# A nanobody against a Campylobacterota gamma-glutamylcyclotransferase

Target, gamma-glutamylcyclotransferase (possibly a single domain): MRKEYLFVYGTLKRDFNHPMHKILEKYALFAGEGFVYGKLYKISWYPGLKLSLHKKDKVYGEVYLLKNPKKVFEILDRYEECSKRFSVKEYKRVKIYISTPRIKLKGWIYKYIKKTSANLRINSGVF

Starting nanobody: QVQLQESGGGLVQPGGSLRLSCAASGTTLRGHTVGWYRQAPGKERELVASIIVGDILYYAESVEGRFTISRDNVKNTLYLQMNSLKPEDTAMYYCRDYETQSWGQGTQVTVSS

This is the structural model for those sequences.
Amino acid sequence: MRKEYLFVYGTLKRDFNHPMHKILEKYALFAGEGFVYGKLYKISWYPGLKLSLHKKDKVYGEVYLLKNPKKVFEILDRYEECSKRFSVKEYKRVKIYISTPRIKLKGWIYKYIKKTSANLRINSGVF
Amino acid sequence: QVQLQESGGGLVQPGGSLRLSCAASGTTLRGHTVGWYRQAPGKERELVASIIVGDILYYAESVEGRFTISRDNVKNTLYLQMNSLKPEDTAMYYCRDYETQSWGQGTQVTVSS
């Protein structure tokens, strides 16, 4: 069975206490902390990530091993508005390299696809 | 100002049913992530059920199959239908709206013979 990983950096993190994390726990296993190269922005009560090629730009988050990737993505795409069944989309699911203390692994993220403003950037890379 | 008001709690025998209501004012619940929490004496407040953005439903394992969460967008009210109630369901039940970070004041549910 091919392993699939998901990187979460916002409201899906363990300590944010959003109910959607309970759904994630049902279908995935916590696999550790890591980061990706990107810029983090405050969109509203939730954040958005834009990818970056610069090593100085890091976004920190959590990695999950998906027990049922098809089910998880069906639910999460609806939640993150990446699903074609919704008329308005803010996020797109893409596969990228995630840096962890042991290895780099390829996994999925939901990147923000709407315009962002530099004054809304979360410079720490931690939401 | 946002206000959430729970009602419908009470005393009920094991196996009985109750329907909790959470009426919202100062905001609309339509399209919000909303939920019911409960807190028994001496215990942490726990999530019981939620309607998540995108109409995704969550139920805690302890209540799945017995409780049903729903929302009436015309009445701007969140409901929790509780069937097959057990003594361990005894708690203060709270409504939450995540979009406004708001809590209700709670309604007591007591399941006792």

The site combines the target's helical residues P19, M20, K22, I23, I75 and Y79 with loop residues H18 and W45. The nanobody surrounds P19 with T33 (CDR1), L47 (framework), S50 and I52 (CDR2), and Y98 (CDR3). Its I56 and Y58 lie against the helices, and its E99 hydrogen-bonds to target W45.

All structures and outcomes here are computed, and none was measured. Numbering runs sequentially along each chain and follows no antibody scheme. Each variant is made from, and compared with, the template, meaning the best design so far.

## 1. I56Y

I56Y in CDR2 is predicted to destabilize the complex severely. The isoleucine sits against the target's M20, I23, I75 and Y79, while the tyrosine variant has no reliable pose. This largely hydrophobic patch may lack room for a rigid ring.

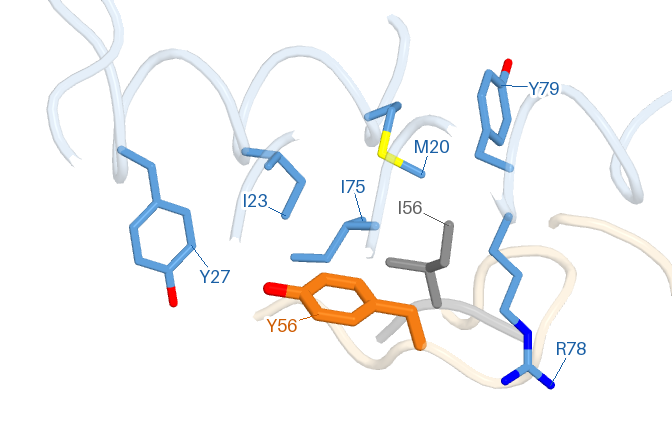
I56Y near target M20, I23, I75 and Y79, with the old side chain gray, the new one orange and target residues blue. Only one of the repeated predictions is pictured each time, with dashes for its possible hydrogen bonds; the discussion ignores those that don't recur across predictions.

## 2. V53T

With V53T in CDR2, predicted binding is improved. Valine only grazes the target's Y79, whereas threonine rests against both Y79 and C82. Swapping a methyl for a hydroxyl keeps the size and may suit a partly exposed position. This variant becomes the template.

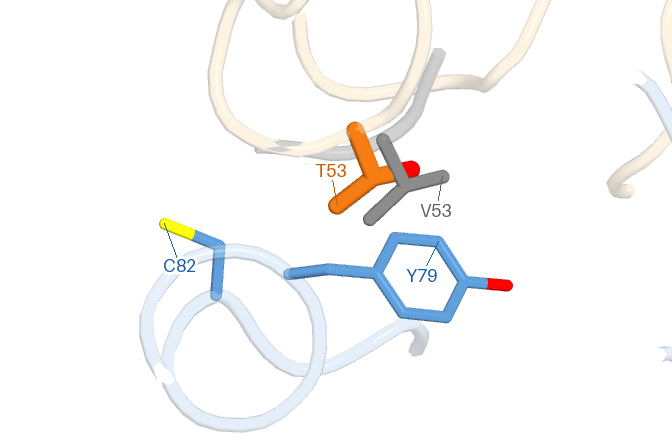
V53T with target Y79 and C82.

## 3. I56T and E99Y

The modelled interaction gets weaker with I56T and E99Y. The shorter threonine keeps the target's I23 and I75 but loses Y79. Nanobody E99, which in this template lies against target K84, becomes a tyrosine that merely brushes K84 and W45. Either loss could matter, and neither substitution is kept.

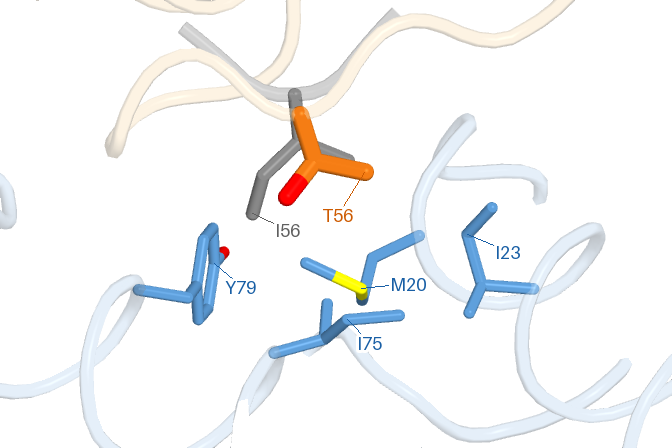
I56T with target M20, I23, I75 and Y79.

## 4. T53D and Y58R

Together, T53D and Y58R are predicted to be highly deleterious, and no dependable pose emerges. Aspartate brings charge to the position that touched target Y79 and C82. Arginine replaces the ring lying on target K22 and I23, and might repel the lysine. Their effects cannot be separated.

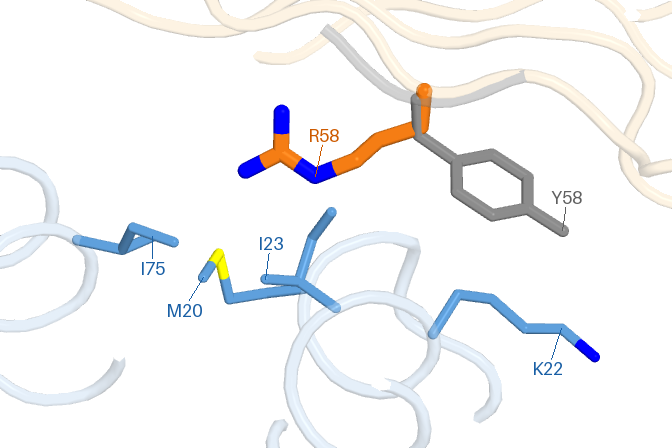
Y58R laid onto the earlier design's pose, with target M20, K22, I23 and I75.

## 5. T33Y and Y58W

Predicted binding is sharply reduced by T33Y with Y58W. In the template, T33 meets the target's H18 and P19, and Y58 meets its K22 and I23. Both side chains grow, so crowding is plausible, but the variant cannot be placed with confidence and the cause stays open.

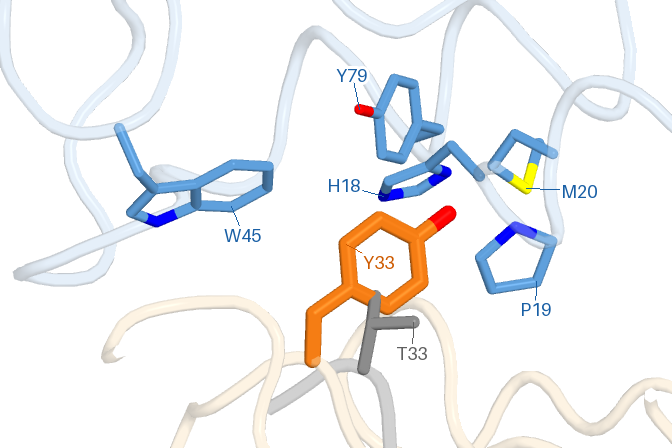
T33Y with target H18, P19, M20, W45 and Y79.

## 6. T53Q and L57M

The CDR2 pair T53Q and L57M is predicted to be neutral. Glutamine stays against target Y79 and hydrogen-bonds to its backbone, but gives up C82, perhaps an even trade. Methionine only skims target I23, as leucine did. The template stays, with T53 and L57.

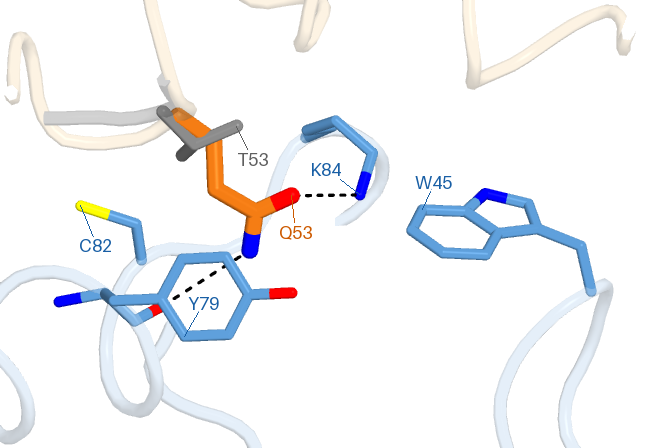
T53Q with target W45, Y79, C82 and K84.

## 7. S50G and Y58E

S50G with Y58E is predicted to be very damaging, leaving no credible pose. Glycine removes the small side chain touching target P19. Glutamate could in principle pair with target K22, but it sacrifices the ring covering K22 and I23. Either loss may be responsible.

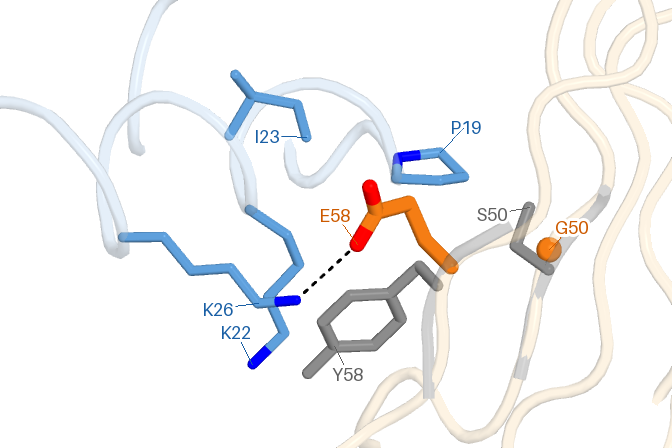
Y58E and S50G with target P19, K22, I23 and K26.

## 8. Y98F and E99D

In CDR3, Y98F and E99D are jointly predicted to stabilize the complex. Phenylalanine keeps the contacts with target H18 and P19, suggesting that the tyrosine hydroxyl is dispensable. The shorter acid at 99 lies against target W45 instead of K84. Neither can be credited alone, and both enter the template.

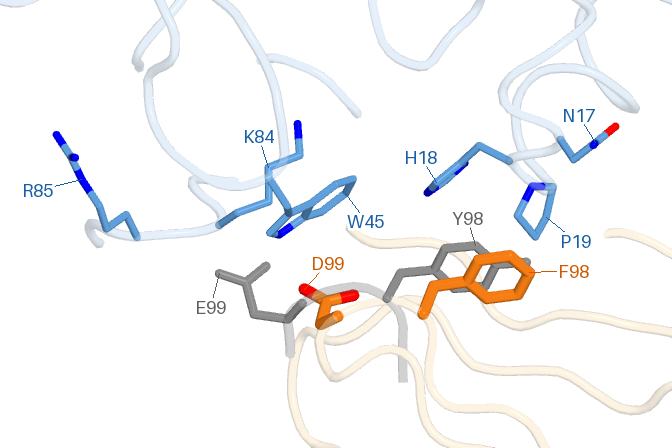
Y98F and E99D with target H18, P19, W45 and K84.

## 9. F98D

F98D is predicted to be beneficial. Aspartate touches the same target residues as phenylalanine, H18 and P19, so the contacts do not explain the gain. A small acid may complement the histidine better than a ring does, though no hydrogen bond or salt bridge appears. D98 is carried forward.

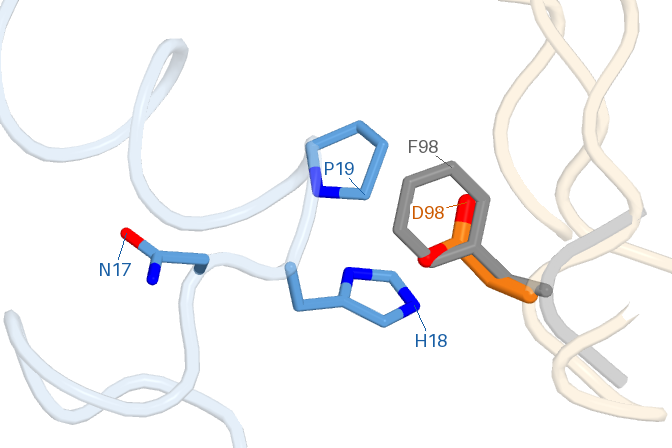
F98D with target N17, H18 and P19.

## 10. H32P and Q101R

With H32P in CDR1 and Q101R in CDR3, the modelled interaction gets much weaker. Neither original residue touches the target steadily, yet the variant has no trustworthy pose. The effect may be indirect, through loop shape or added charge.

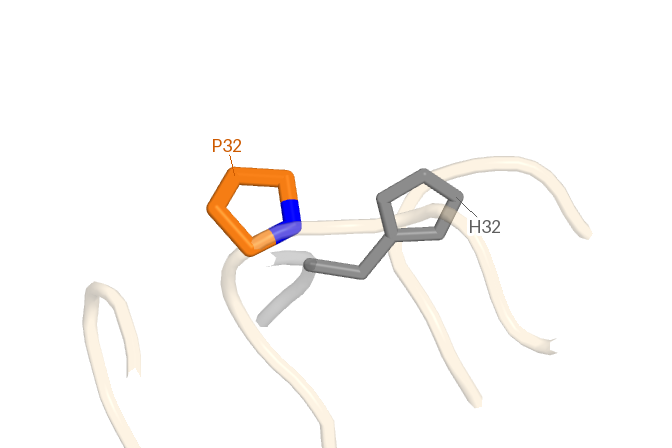
H32P laid onto the earlier design's pose, with no target residue close enough to draw.

## 11. T33N

T33N alone is predicted to be strongly deleterious. The threonine fits against target H18 and P19, while the asparagine variant finds no convincing pose. Asparagine is only a little larger, but it is more polar and lacks the beta branch, so the fit here seems exacting.

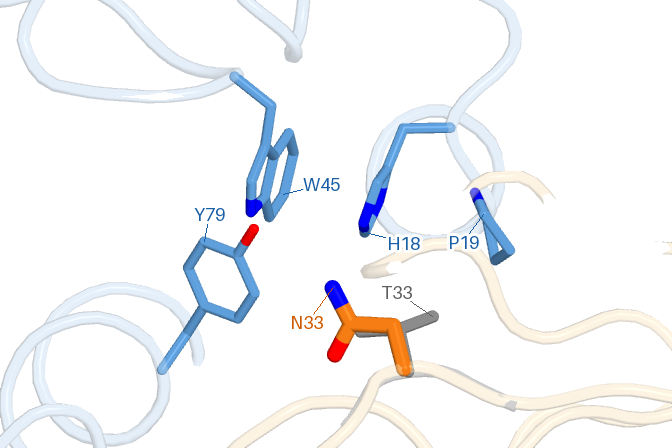
T33N laid onto the earlier design's pose, with target H18, P19, W45 and Y79.

## 12. H32P

On its own, H32P greatly reduces predicted binding. Histidine had no steady contact, whereas proline meets target Y79 and C82 in a shifted pose. Nanobody T33 gains target M20, L47 gains K22, and Y37 hydrogen-bonds to the N17 backbone. However, nanobody I52, T53 and I56 lose target Y79, C82 and I23, respectively.

Proline may reshape CDR1 and so unseat CDR2. It could by itself account for the outcome of variant 10.

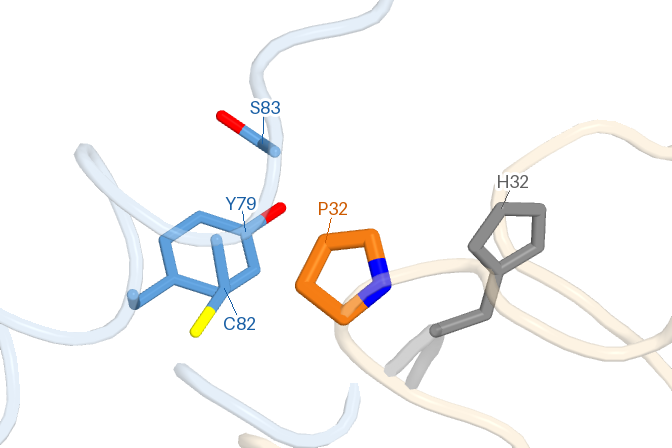
H32P with target Y79, C82 and S83, the old binder laid onto the new pose.

## 13. L29S and Q101R

L29S combined with Q101R is predicted to destabilize the complex markedly. CDR1 position 29 makes no steady target contact before or after. The arginine grazes target F16, and nanobody D98 loses target H18. Leucine may support CDR1 from within, or arginine may disturb the acidic CDR3, but these small contact changes settle neither idea.

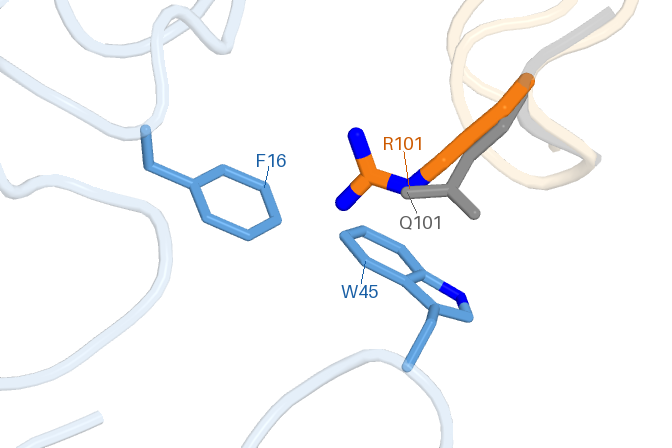
Q101R with target F16 and W45.

## 14. T33V

T33V is predicted to be highly damaging. Valine keeps target H18 and P19 and adds Y79, but the pose moves. Nanobody D99 now lies against target Y79 and hydrogen-bonds to it and to H18, while nanobody S50 and I52 lose P19, and I52 also loses Y79.

The new bonds apparently cannot make up for the displaced CDR2. Since valine matches threonine in shape, and asparagine is also disfavored, the position probably needs both the branch and the hydroxyl.

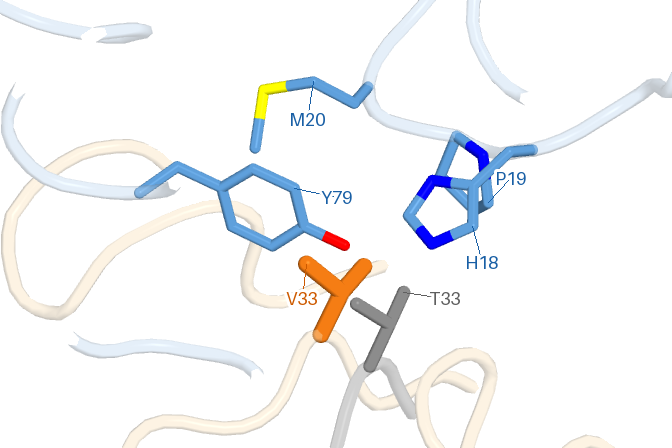
T33V with target H18, P19, M20 and Y79.

## 15. I56T

Predicted binding is reduced by I56T alone. As in variant 3, threonine holds target I23 and I75 but no longer reaches Y79, so that earlier decline need not involve E99Y. With tyrosine also disfavored, the patch seems to want an aliphatic side chain of about isoleucine's size.

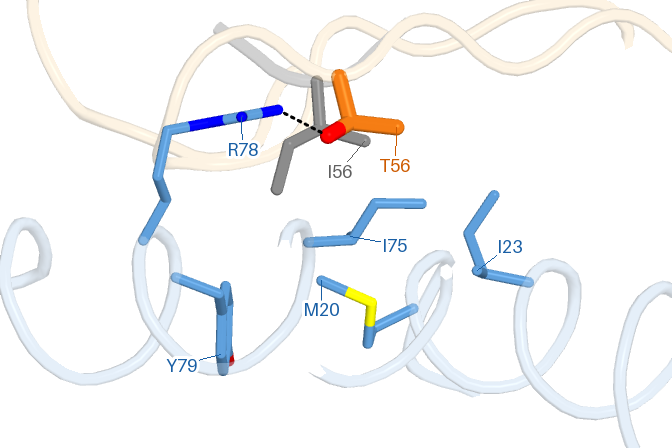
I56T with target M20, I23, I75, R78 and Y79.

## 16. D99P

The modelled interaction gets far weaker with D99P. Aspartate rests against target W45, which proline scarcely reaches, and neighboring D98 loses target H18. A new salt bridge from nanobody E64 to target K26 does not compensate. Proline removes a charge and restricts the backbone, which may distort CDR3.

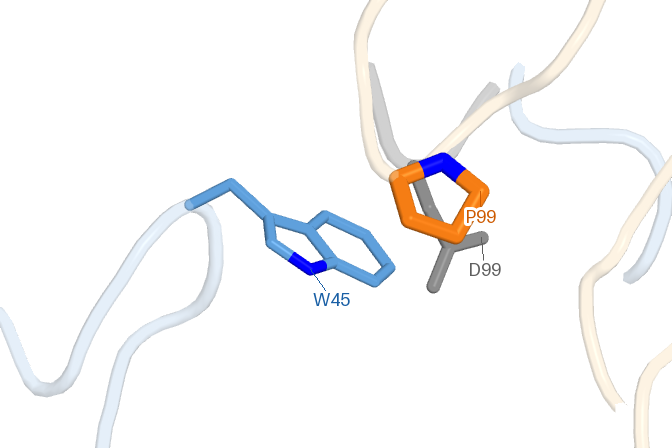
D99P with target W45.

## 17. I52D

I52D in CDR2 is predicted to be severely deleterious. The isoleucine nestles among target P19, M20, I23 and Y79, and with aspartate no reliable pose remains. Burying a carboxylate among these mostly nonpolar side chains would probably cost hydration with little in return.

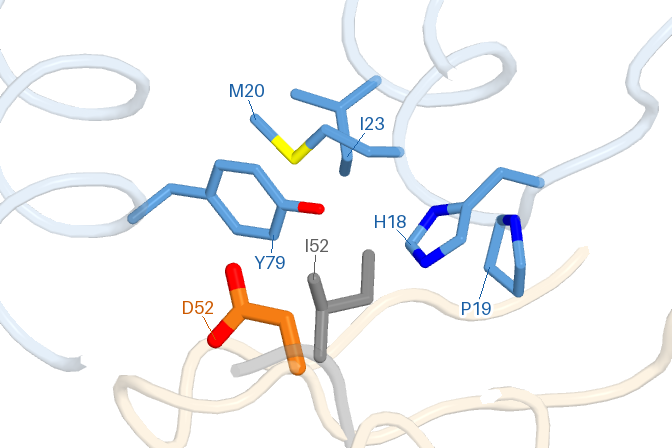
I52D laid onto the earlier design's pose, with target H18, P19, M20, I23 and Y79.

## The resulting design

The best design is variant 9, which carries V53T, Y98D and E99D. Its interface is modelled with confidence, and its predicted binding is much improved over the start.

Final nanobody: QVQLQESGGGLVQPGGSLRLSCAASGTTLRGHTVGWYRQAPGKERELVASIITGDILYYAESVEGRFTISRDNVKNTLYLQMNSLKPEDTAMYYCRDDDTQSWGQGTQVTVSS

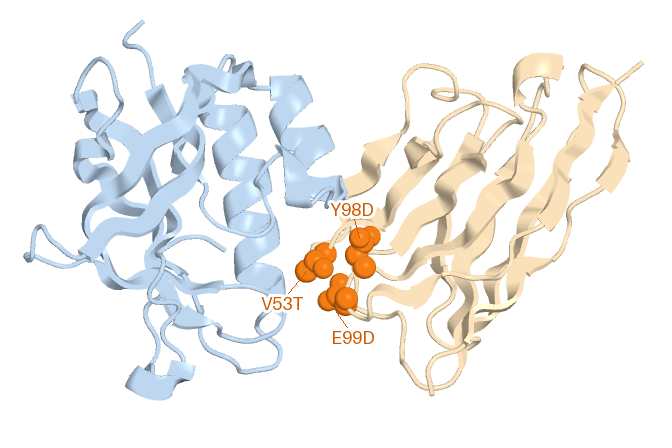
The whole final complex, with the target pale blue, the nanobody pale orange and side chains that differ from the start as orange spheres.

## What this target wants

The predictions favor a hydrophobic CDR2 center, with I52 and I56 covering the target's P19, M20, I23, I75 and Y79. They also favor threonine at nanobody position 33, against target H18 and P19. Nanobody L47 and S50 flank target P19, and Y58 covers target K22 and I23. All three are reasonable to keep, although L47 is untested and the other two were changed only in paired variants.

Around that center, small polar side chains do best in the models: T53 beside target Y79 and C82, D98 at H18 and P19, and D99 at W45. Glutamine also appears tolerated at 53.

The predictions argue against an acid at nanobody position 52, a bulky ring or a small polar residue at 56, replacing T33, and proline at 32 or 99. They favor preserving the existing fit of CDR2 over gaining new contacts in a shifted pose.